# Designing a nanobody against UPF0235 protein D8676_09925

This site on UPF0235 protein D8676_09925, from Alphaproteobacteria, poses a problem of charge and water. Its helices and loops mix lysines and arginines with acidic residues and a few nonpolar ones, and a binder must compensate any polar group whose water it displaces.

Target sequence: MTACYRTRPDGLDLFVRLTPKSSVEAIDGLQETADGATHLAVRVRPVPEKGAANAALEKLLAKRLGLPKRAVSVVAGSTSRLKTVRLTGDAAELAEAVDAAIRLAEQGKGR

Starting nanobody: QVQLQESGGGLVQPGGSLRLSCAASGFTFSTYFMRWYRQAPGEEREFVAFINDEGDYINYADSVKGRFTISRDNGKNTLYLQMNSLKPEDTAVYFCVANDEDSEKSWGQGTQVTVSS

Folding the sequences together gives this model.
């Protein structure tokens, strides 16, 4: 169980700390911000310009969680490294998928 | 057109094992995300297991962790579910489910698994 997301009737809002301009694309696991909030740390390759980093984040999450592209959308923090990504689908399945991705990252298999 | 055909269901005693297969056709299997769902009588469909297209992201429902293993053979366009240590509460119709980045879930017809003395 993690605190990096909030369930919704039709999905899940995921709280992400995005690091753009990385040499790899990966889900790195949980990270606490200075205010004690927990985020999912994610790295993407594009520079943070013209929405490219947001688009790469959406694509990475869709691919890793097995979702259609339209089911993954940055809904808050579009110009911030701290983002809310809305995932549409079965909320319980999405929560389990996020938890599994965190476990993989903590085993050192982040992508 | 996505086509999914499950097989391998049947009647088994508690503690027993079954291996389900799902033969896939009509799409590029190696680029699709695959899932098993199940539905007991009078219940809603329940997520069982997920495997991504590359096979490096796998997750399970808590109720089956440690007992069930999802796998795929992209050379044979086949999805598997190995079910061990079966319990009466695993009794359900099991569905093979597929989607890619551009599609909604497509569902197979289902195969019945019954765990009973």
């Amino acid at each position: 169980m993690t605190a990096c997301y909030r369930t919704r009737p039709d999905g899940l809002d995921l709280f992400v700390r995005l690091t753009p301009k990385s040499s790899v694309e990966a889900i790195d696991g949980l990270q606490e911000t200075a205010d004690g909030a927990t985020h999912l740390a994610v790295r993407v390759r594009p520079v943070p310009e013209k929405g490219a980093a947001n688009a790469a984040l959406e694509k990475l999450l869709a691919k890793r969680l097995g979702l259609p592209k339209r089911a993954v959308s940055v809904v808050a923090g579009s110009t911030s490294r701290l983002k809310t990504v809305r995932l549409t689908g079965d909320a319980a399945e999405l929560a389990e998928a996020v938890d599994a991705a965190i476990r993989l990252a903590e085993q050192g298999k982040g992508r | 057109q996505v086509q999914l055909q499950e097989s391998g269901g049947g009647l088994v005693q508690p503690g027993g094992s079954l291996r389900l297969s799902c033969a896939a056709s009509g799409f590029t299997f190696s680029t699709y995300f695959m899932r098993w769902y199940r539905q007991a009588p009078g219940e809603e469909r329940e997520f069982v297991a997920f495997i991504n297209d590359e096979g490096d992201y796998i997750n399970y429902a808590d109720s089956v962790k440690g007992r069930f293993t999802i796998s795929r053979d992209n050379g044979k366009n086949t999805l598997y579910l190995q079910m061990n240590s079966l319990k009466p509460e695993d009794t359900a119709v099991y569905f093979c489910v597929a989607n890619d980045e551009d599609s909604e879930k497509s569902w197979g017809q289902g195969t019945q698994v019954t765990v009973s003395s």

All structures here are computed, and every verdict on binding comes from a predicted score for the interface, not from measurement. Residues are numbered sequentially along each chain, without an antibody numbering scheme.

The starting nanobody meets the target with its framework and all three binding loops, CDR1 to CDR3. Each step mutates the baseline, meaning the best nanobody so far.

Step 1. Phenylalanine in place of Asp56, in CDR2, gives a predicted loss, so the baseline stands. The aspartate only grazes target Leu104, and the ring only grazes target Arg64. Elsewhere, binder Arg35 loses its hydrogen bond to the backbone of target Leu65, and the ring apparently offers little in return.

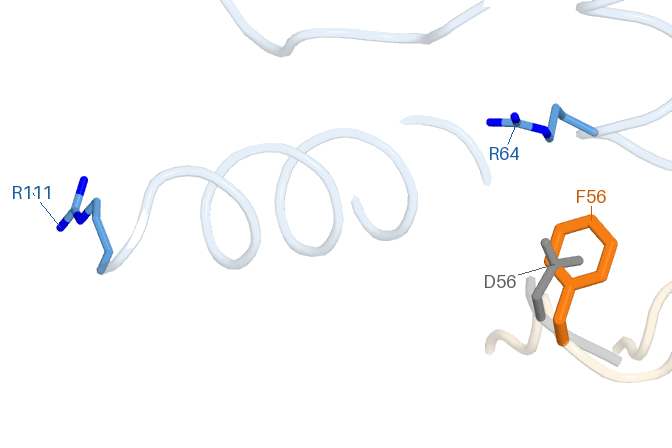
Phenylalanine in place of Asp56, with the old side chain gray, the new one orange, and target Arg64 and Arg111 blue. Dashes in these pictures mark polar contacts in a single prediction; the text follows the consensus of the predictions, so the two can differ.

Step 2. Aspartate in place of Glu54 (CDR2) and proline in place of Glu104 (CDR3) together bring a predicted gain, and both enter the baseline. Position 54 gives up a faint touch on target Lys63, while position 104 trades packing and a salt bridge with target Arg70 for a marginal contact. These contacts do not explain the gain. Proline may stiffen the loop usefully, but neither mutation can be credited alone.

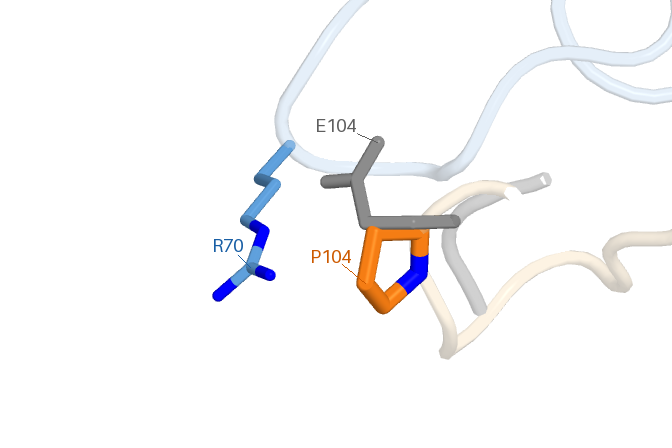
Proline in place of Glu104, with target Arg70.

Step 3. With glutamine in place of Pro104, the design is far inferior by the score, and proline stays. The proline scarcely reaches target Arg70, yet without it the nanobody cannot be placed reliably. Perhaps proline helps through loop shape and the original glutamate through charge, whereas glutamine supplies neither.

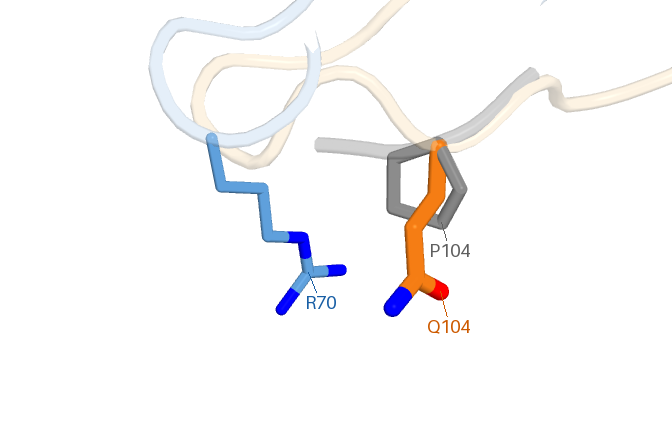
Glutamine in place of Pro104, overlaid on the earlier pose, with target Arg70.

Step 4. Valine in place of Phe50 (CDR2) and valine in place of Asn99 (CDR3) produce a large predicted loss, and both are dropped. In the baseline, Phe50 rests against target Leu65 and Gly66, and Asn99 hydrogen-bonds to that glycine's backbone. Valine has neither the ring's reach nor the amide's polarity, so either mutation could be responsible. The variant has no trustworthy pose to inspect.

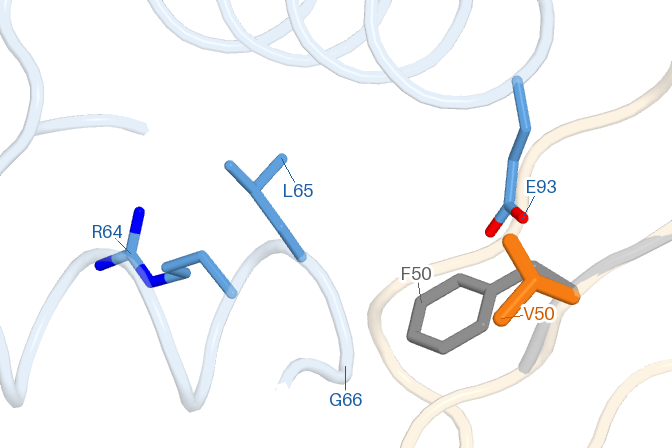
Valine in place of Phe50, overlaid on the earlier pose, with target Arg64, Leu65, Gly66 and Glu93.

Step 5. Leucine in place of Phe50, on its own, is far inferior by the score, so phenylalanine remains. Again no dependable pose emerges. Since leucine is also hydrophobic, the surface at target Leu65 and Gly66 probably calls for the size and flatness of a ring.

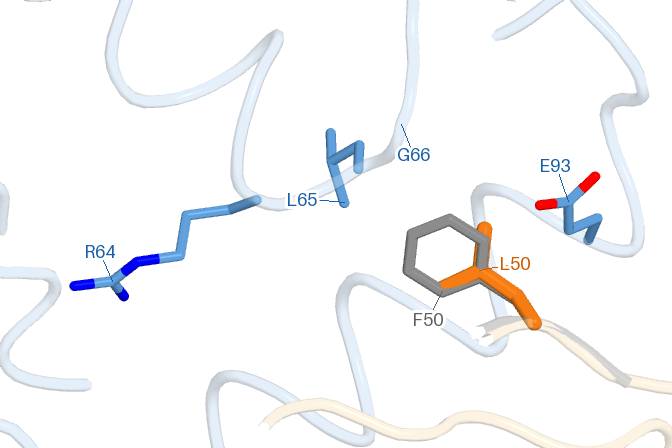
Leucine in place of Phe50, overlaid on the earlier pose, with target Arg64, Leu65, Gly66 and Glu93.

Step 6. Valine in place of Phe33, in CDR1, causes a large predicted loss and is discarded. The baseline ring lies against target Lys63 and Gly66, while the variant's placement is uncertain. Glycine leaves its backbone exposed, and a broad ring plausibly covers it better than a short, branched side chain can.

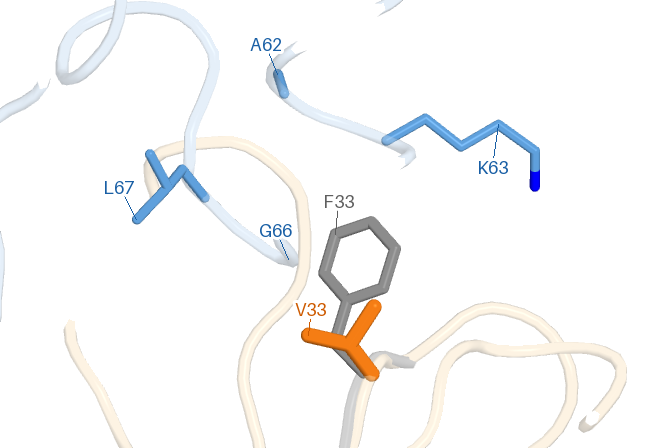
Valine in place of Phe33, overlaid on the earlier pose, with target Ala62, Lys63, Gly66 and Leu67.

Step 7. Putting arginine in place of Tyr57, in CDR2, makes the design much inferior by the score, and the baseline holds. Tyrosine nestles against target Arg64 and Leu104. The variant finds no convincing pose, possibly because it removes that ring and brings positive charge toward an arginine.

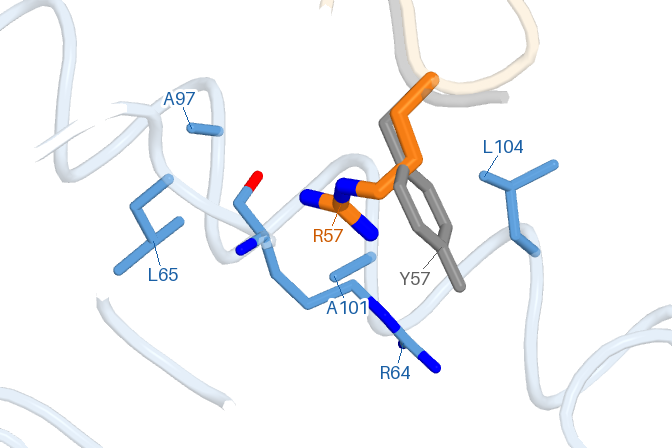
Arginine in place of Tyr57, overlaid on the earlier pose, with target Arg64, Leu65, Ala97, Ala101 and Leu104.

Step 8. Tyrosine in place of Asp56 is superior by the score and joins the baseline. Where aspartate has no lasting contact, tyrosine hydrogen-bonds to the backbone of target Lys109 and leans on target Arg111. Binder Lys65 also gains a salt bridge to target Glu96, while binder Glu101 stops packing against target Lys69. The contrast with phenylalanine in step 1 suggests that the hydroxyl matters, although the two baselines differ.

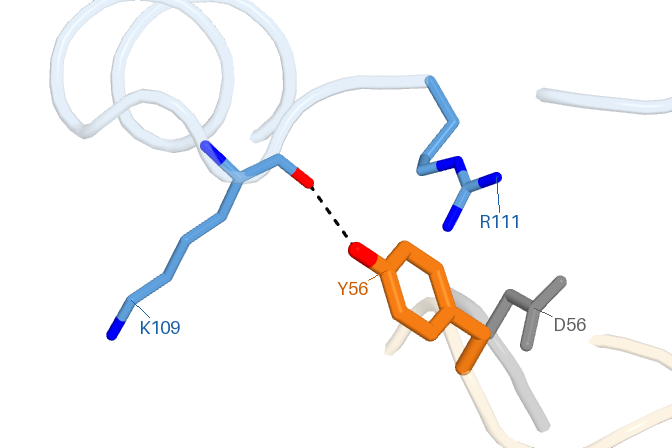
Tyrosine in place of Asp56, with target Lys109 and Arg111.

Step 9. Glutamate in place of Asp102, in CDR3, brings a large predicted loss and is not kept. Both acids form a salt bridge with target Lys69, so the contacts leave this unexplained. The extra methylene may be awkward for the loop to accommodate.

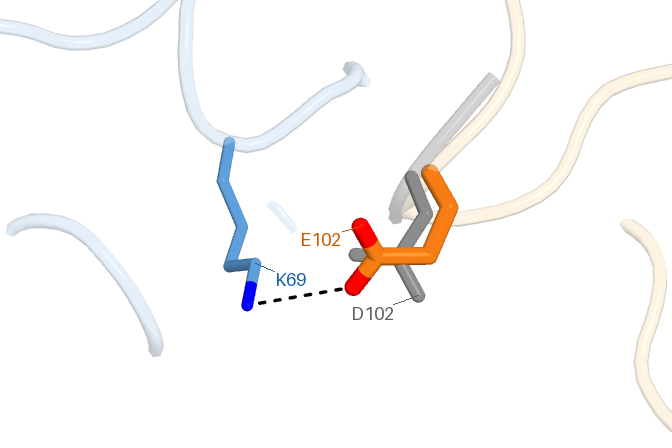
Glutamate in place of Asp102, with target Lys69.

Step 10. With asparagine in place of Asp53, in CDR2, the predicted loss is large, and the baseline is unchanged. The salt bridge to target Lys63 fades to a slight touch. Binder Arg35 and Tyr37 also lose hydrogen bonds to the target's Leu65 backbone and Asp90, respectively. New contacts from binder Tyr56 to target Gly110 and Arg111 do not compensate. Because asparagine resembles aspartate in shape, the missing charge is the likely cause.

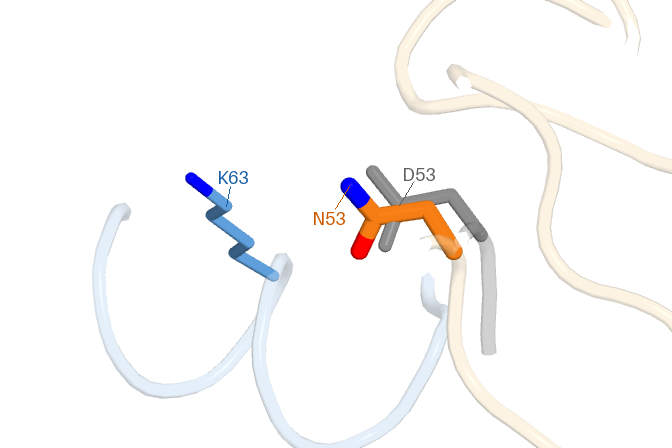
Asparagine in place of Asp53, with target Lys63.

Step 11. Glutamate in place of Asp53 yields a predicted gain and is carried forward. The salt bridge to target Lys63 persists, consistent with a need for negative charge here. The contacts do not distinguish the two acids, though the longer one may reach the lysine more comfortably. The same swap is costly at position 102, so even a conservative mutation depends on its setting.

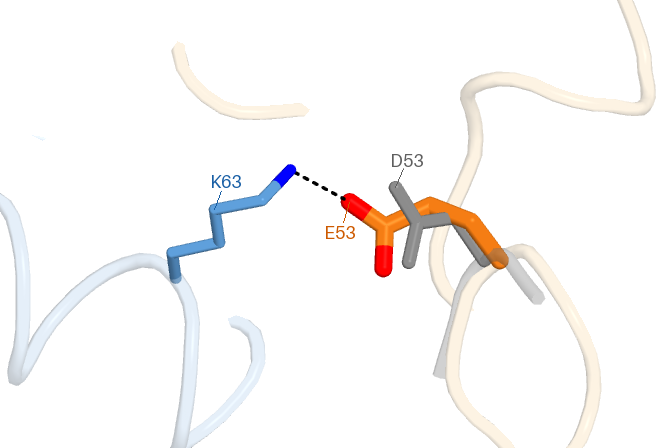
Glutamate in place of Asp53, with target Lys63.

Step 12. Aspartate in place of Ser103, in CDR3, is far inferior by the score, so serine stays. Serine brushes target Pro68, whereas aspartate finds no consistent partner, and binder Phe50 loses its packing against target Leu65. An unpaired charge in an already acidic loop may shift how the nanobody sits.

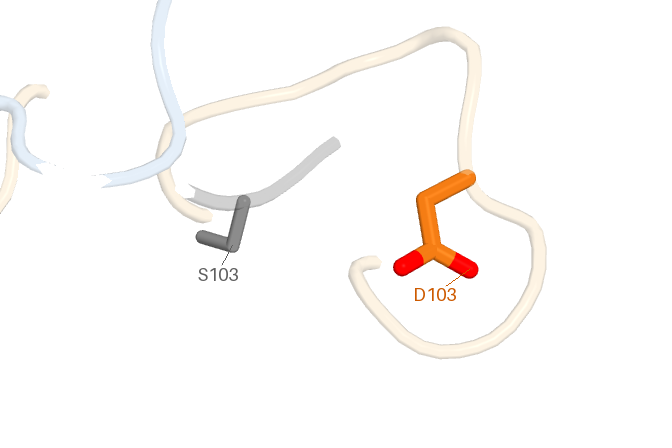
Aspartate in place of Ser103, with the old binder overlaid on the new pose and no target residue near enough to draw.

Step 13. Methionine in place of Asp102 leads to a large predicted loss and is set aside. The salt bridge to target Lys69 disappears, with no stable contact replacing it. Binder Phe50 also comes away from target Leu65, and binder Tyr57 loses a hydrogen bond to the backbone of target Arg111. Together with step 9, this suggests that both charge and length matter here.

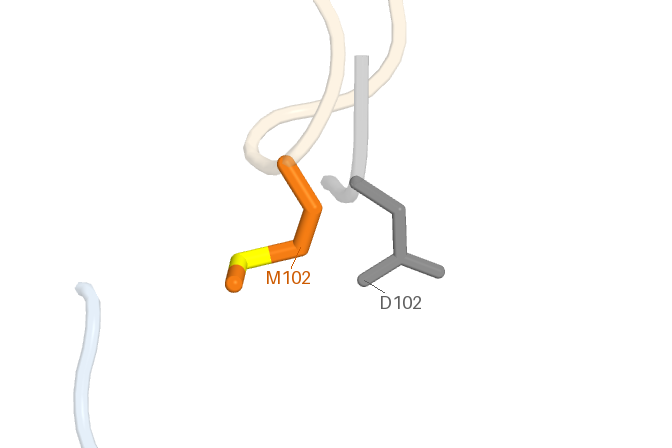
Methionine in place of Asp102, with the old binder overlaid on the new pose and no target residue near enough to draw.

Step 14. Tryptophan in place of Tyr56, combined with aspartate in place of Asn99, is much inferior by the score, and neither is kept. The baseline residues hydrogen-bond to the target backbone at Lys109 and Gly66, respectively. Tryptophan lacks the hydroxyl and aspartate lacks the amide donor, but the variant has no reliable pose, and the two effects cannot be separated.

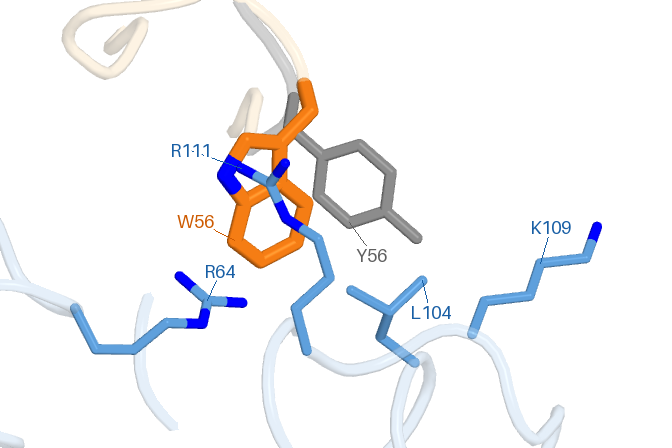
Tryptophan in place of Tyr56, overlaid on the earlier pose, with target Arg64, Leu104, Lys109 and Arg111.

Step 15. Aspartate in place of Tyr56 and aspartate in place of Glu101 (CDR3) give a large predicted loss, leaving the baseline intact. The pose is unresolved. The first mutation undoes step 8, which plausibly contributes. Glu101 hydrogen-bonds to target Lys69 backbone to backbone, which aspartate could in principle preserve, so its share is unclear.

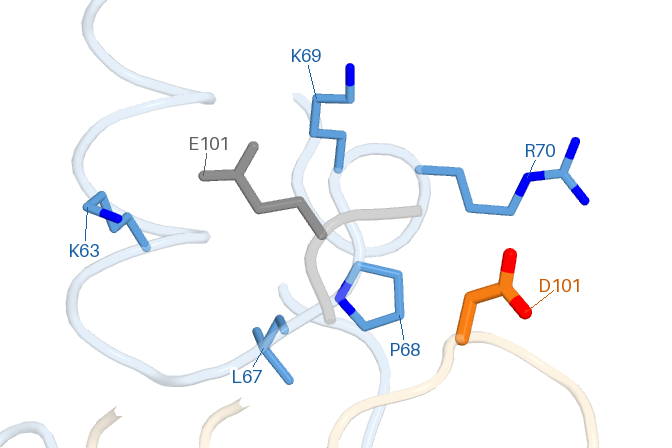
Aspartate in place of Glu101, overlaid on the earlier pose, with target Lys63, Leu67, Pro68, Lys69 and Arg70.

Step 16. Tyrosine in place of Asn52 (CDR2), with alanine in place of Asp102, is far inferior by the score, and both are rejected. In the baseline, Asn52 just reaches target Arg111 and Asp102 pairs with target Lys69. The variant cannot be positioned with confidence. Losing the acid fits steps 9 and 13, though the bulky tyrosine may also interfere.

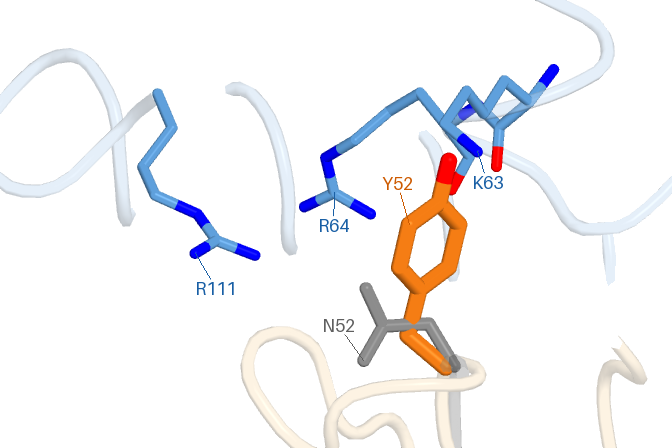
Tyrosine in place of Asn52, overlaid on the earlier pose, with target Lys63, Arg64 and Arg111.

The best design is the baseline from step 11, carrying Glu53, Asp54, Tyr56 and Pro104. It is far superior to the start by the score, and its interface is confidently predicted.

Final nanobody: QVQLQESGGGLVQPGGSLRLSCAASGFTFSTYFMRWYRQAPGEEREFVAFINEDGYYINYADSVKGRFTISRDNGKNTLYLQMNSLKPEDTAVYFCVANDEDSPKSWGQGTQVTVSS

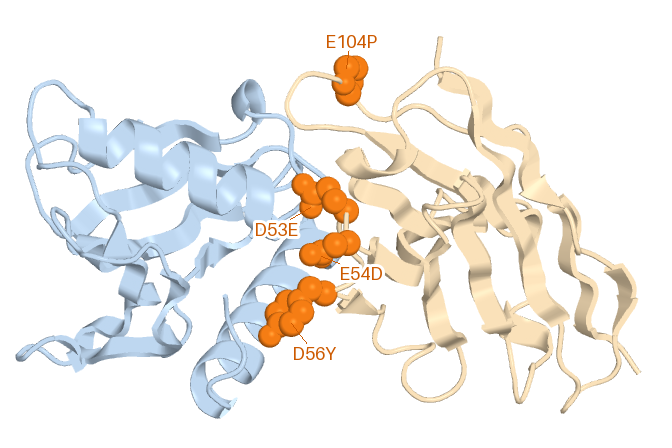
The whole final complex, with the target pale blue, the binder pale orange, and side chains that differ from the start as orange spheres.

The predictions favor aromatic rings at binder positions 33, 50 and 57, covering the target from Lys63 to Gly66 along with Leu104. They also favor tyrosine at 56, reaching the target's tail at Lys109 and Arg111. Around these rings they prefer acids of particular lengths: glutamate at 53 for target Lys63, and aspartate at 102 for target Lys69. Proline suits position 104 despite making little contact.

In the final model, binder Asp54 also pairs with target Arg111, binder Arg35 and Asn99 hydrogen-bond to the target backbone around Gly66, and binder Arg35, Tyr37 and Phe47 engage target Glu93, although none of these is tested alone. The predictions argue against replacing the central rings with smaller or charged side chains, neutralizing the acids at 53 and 102, lengthening the one at 102, or adding an unpartnered charge at 103.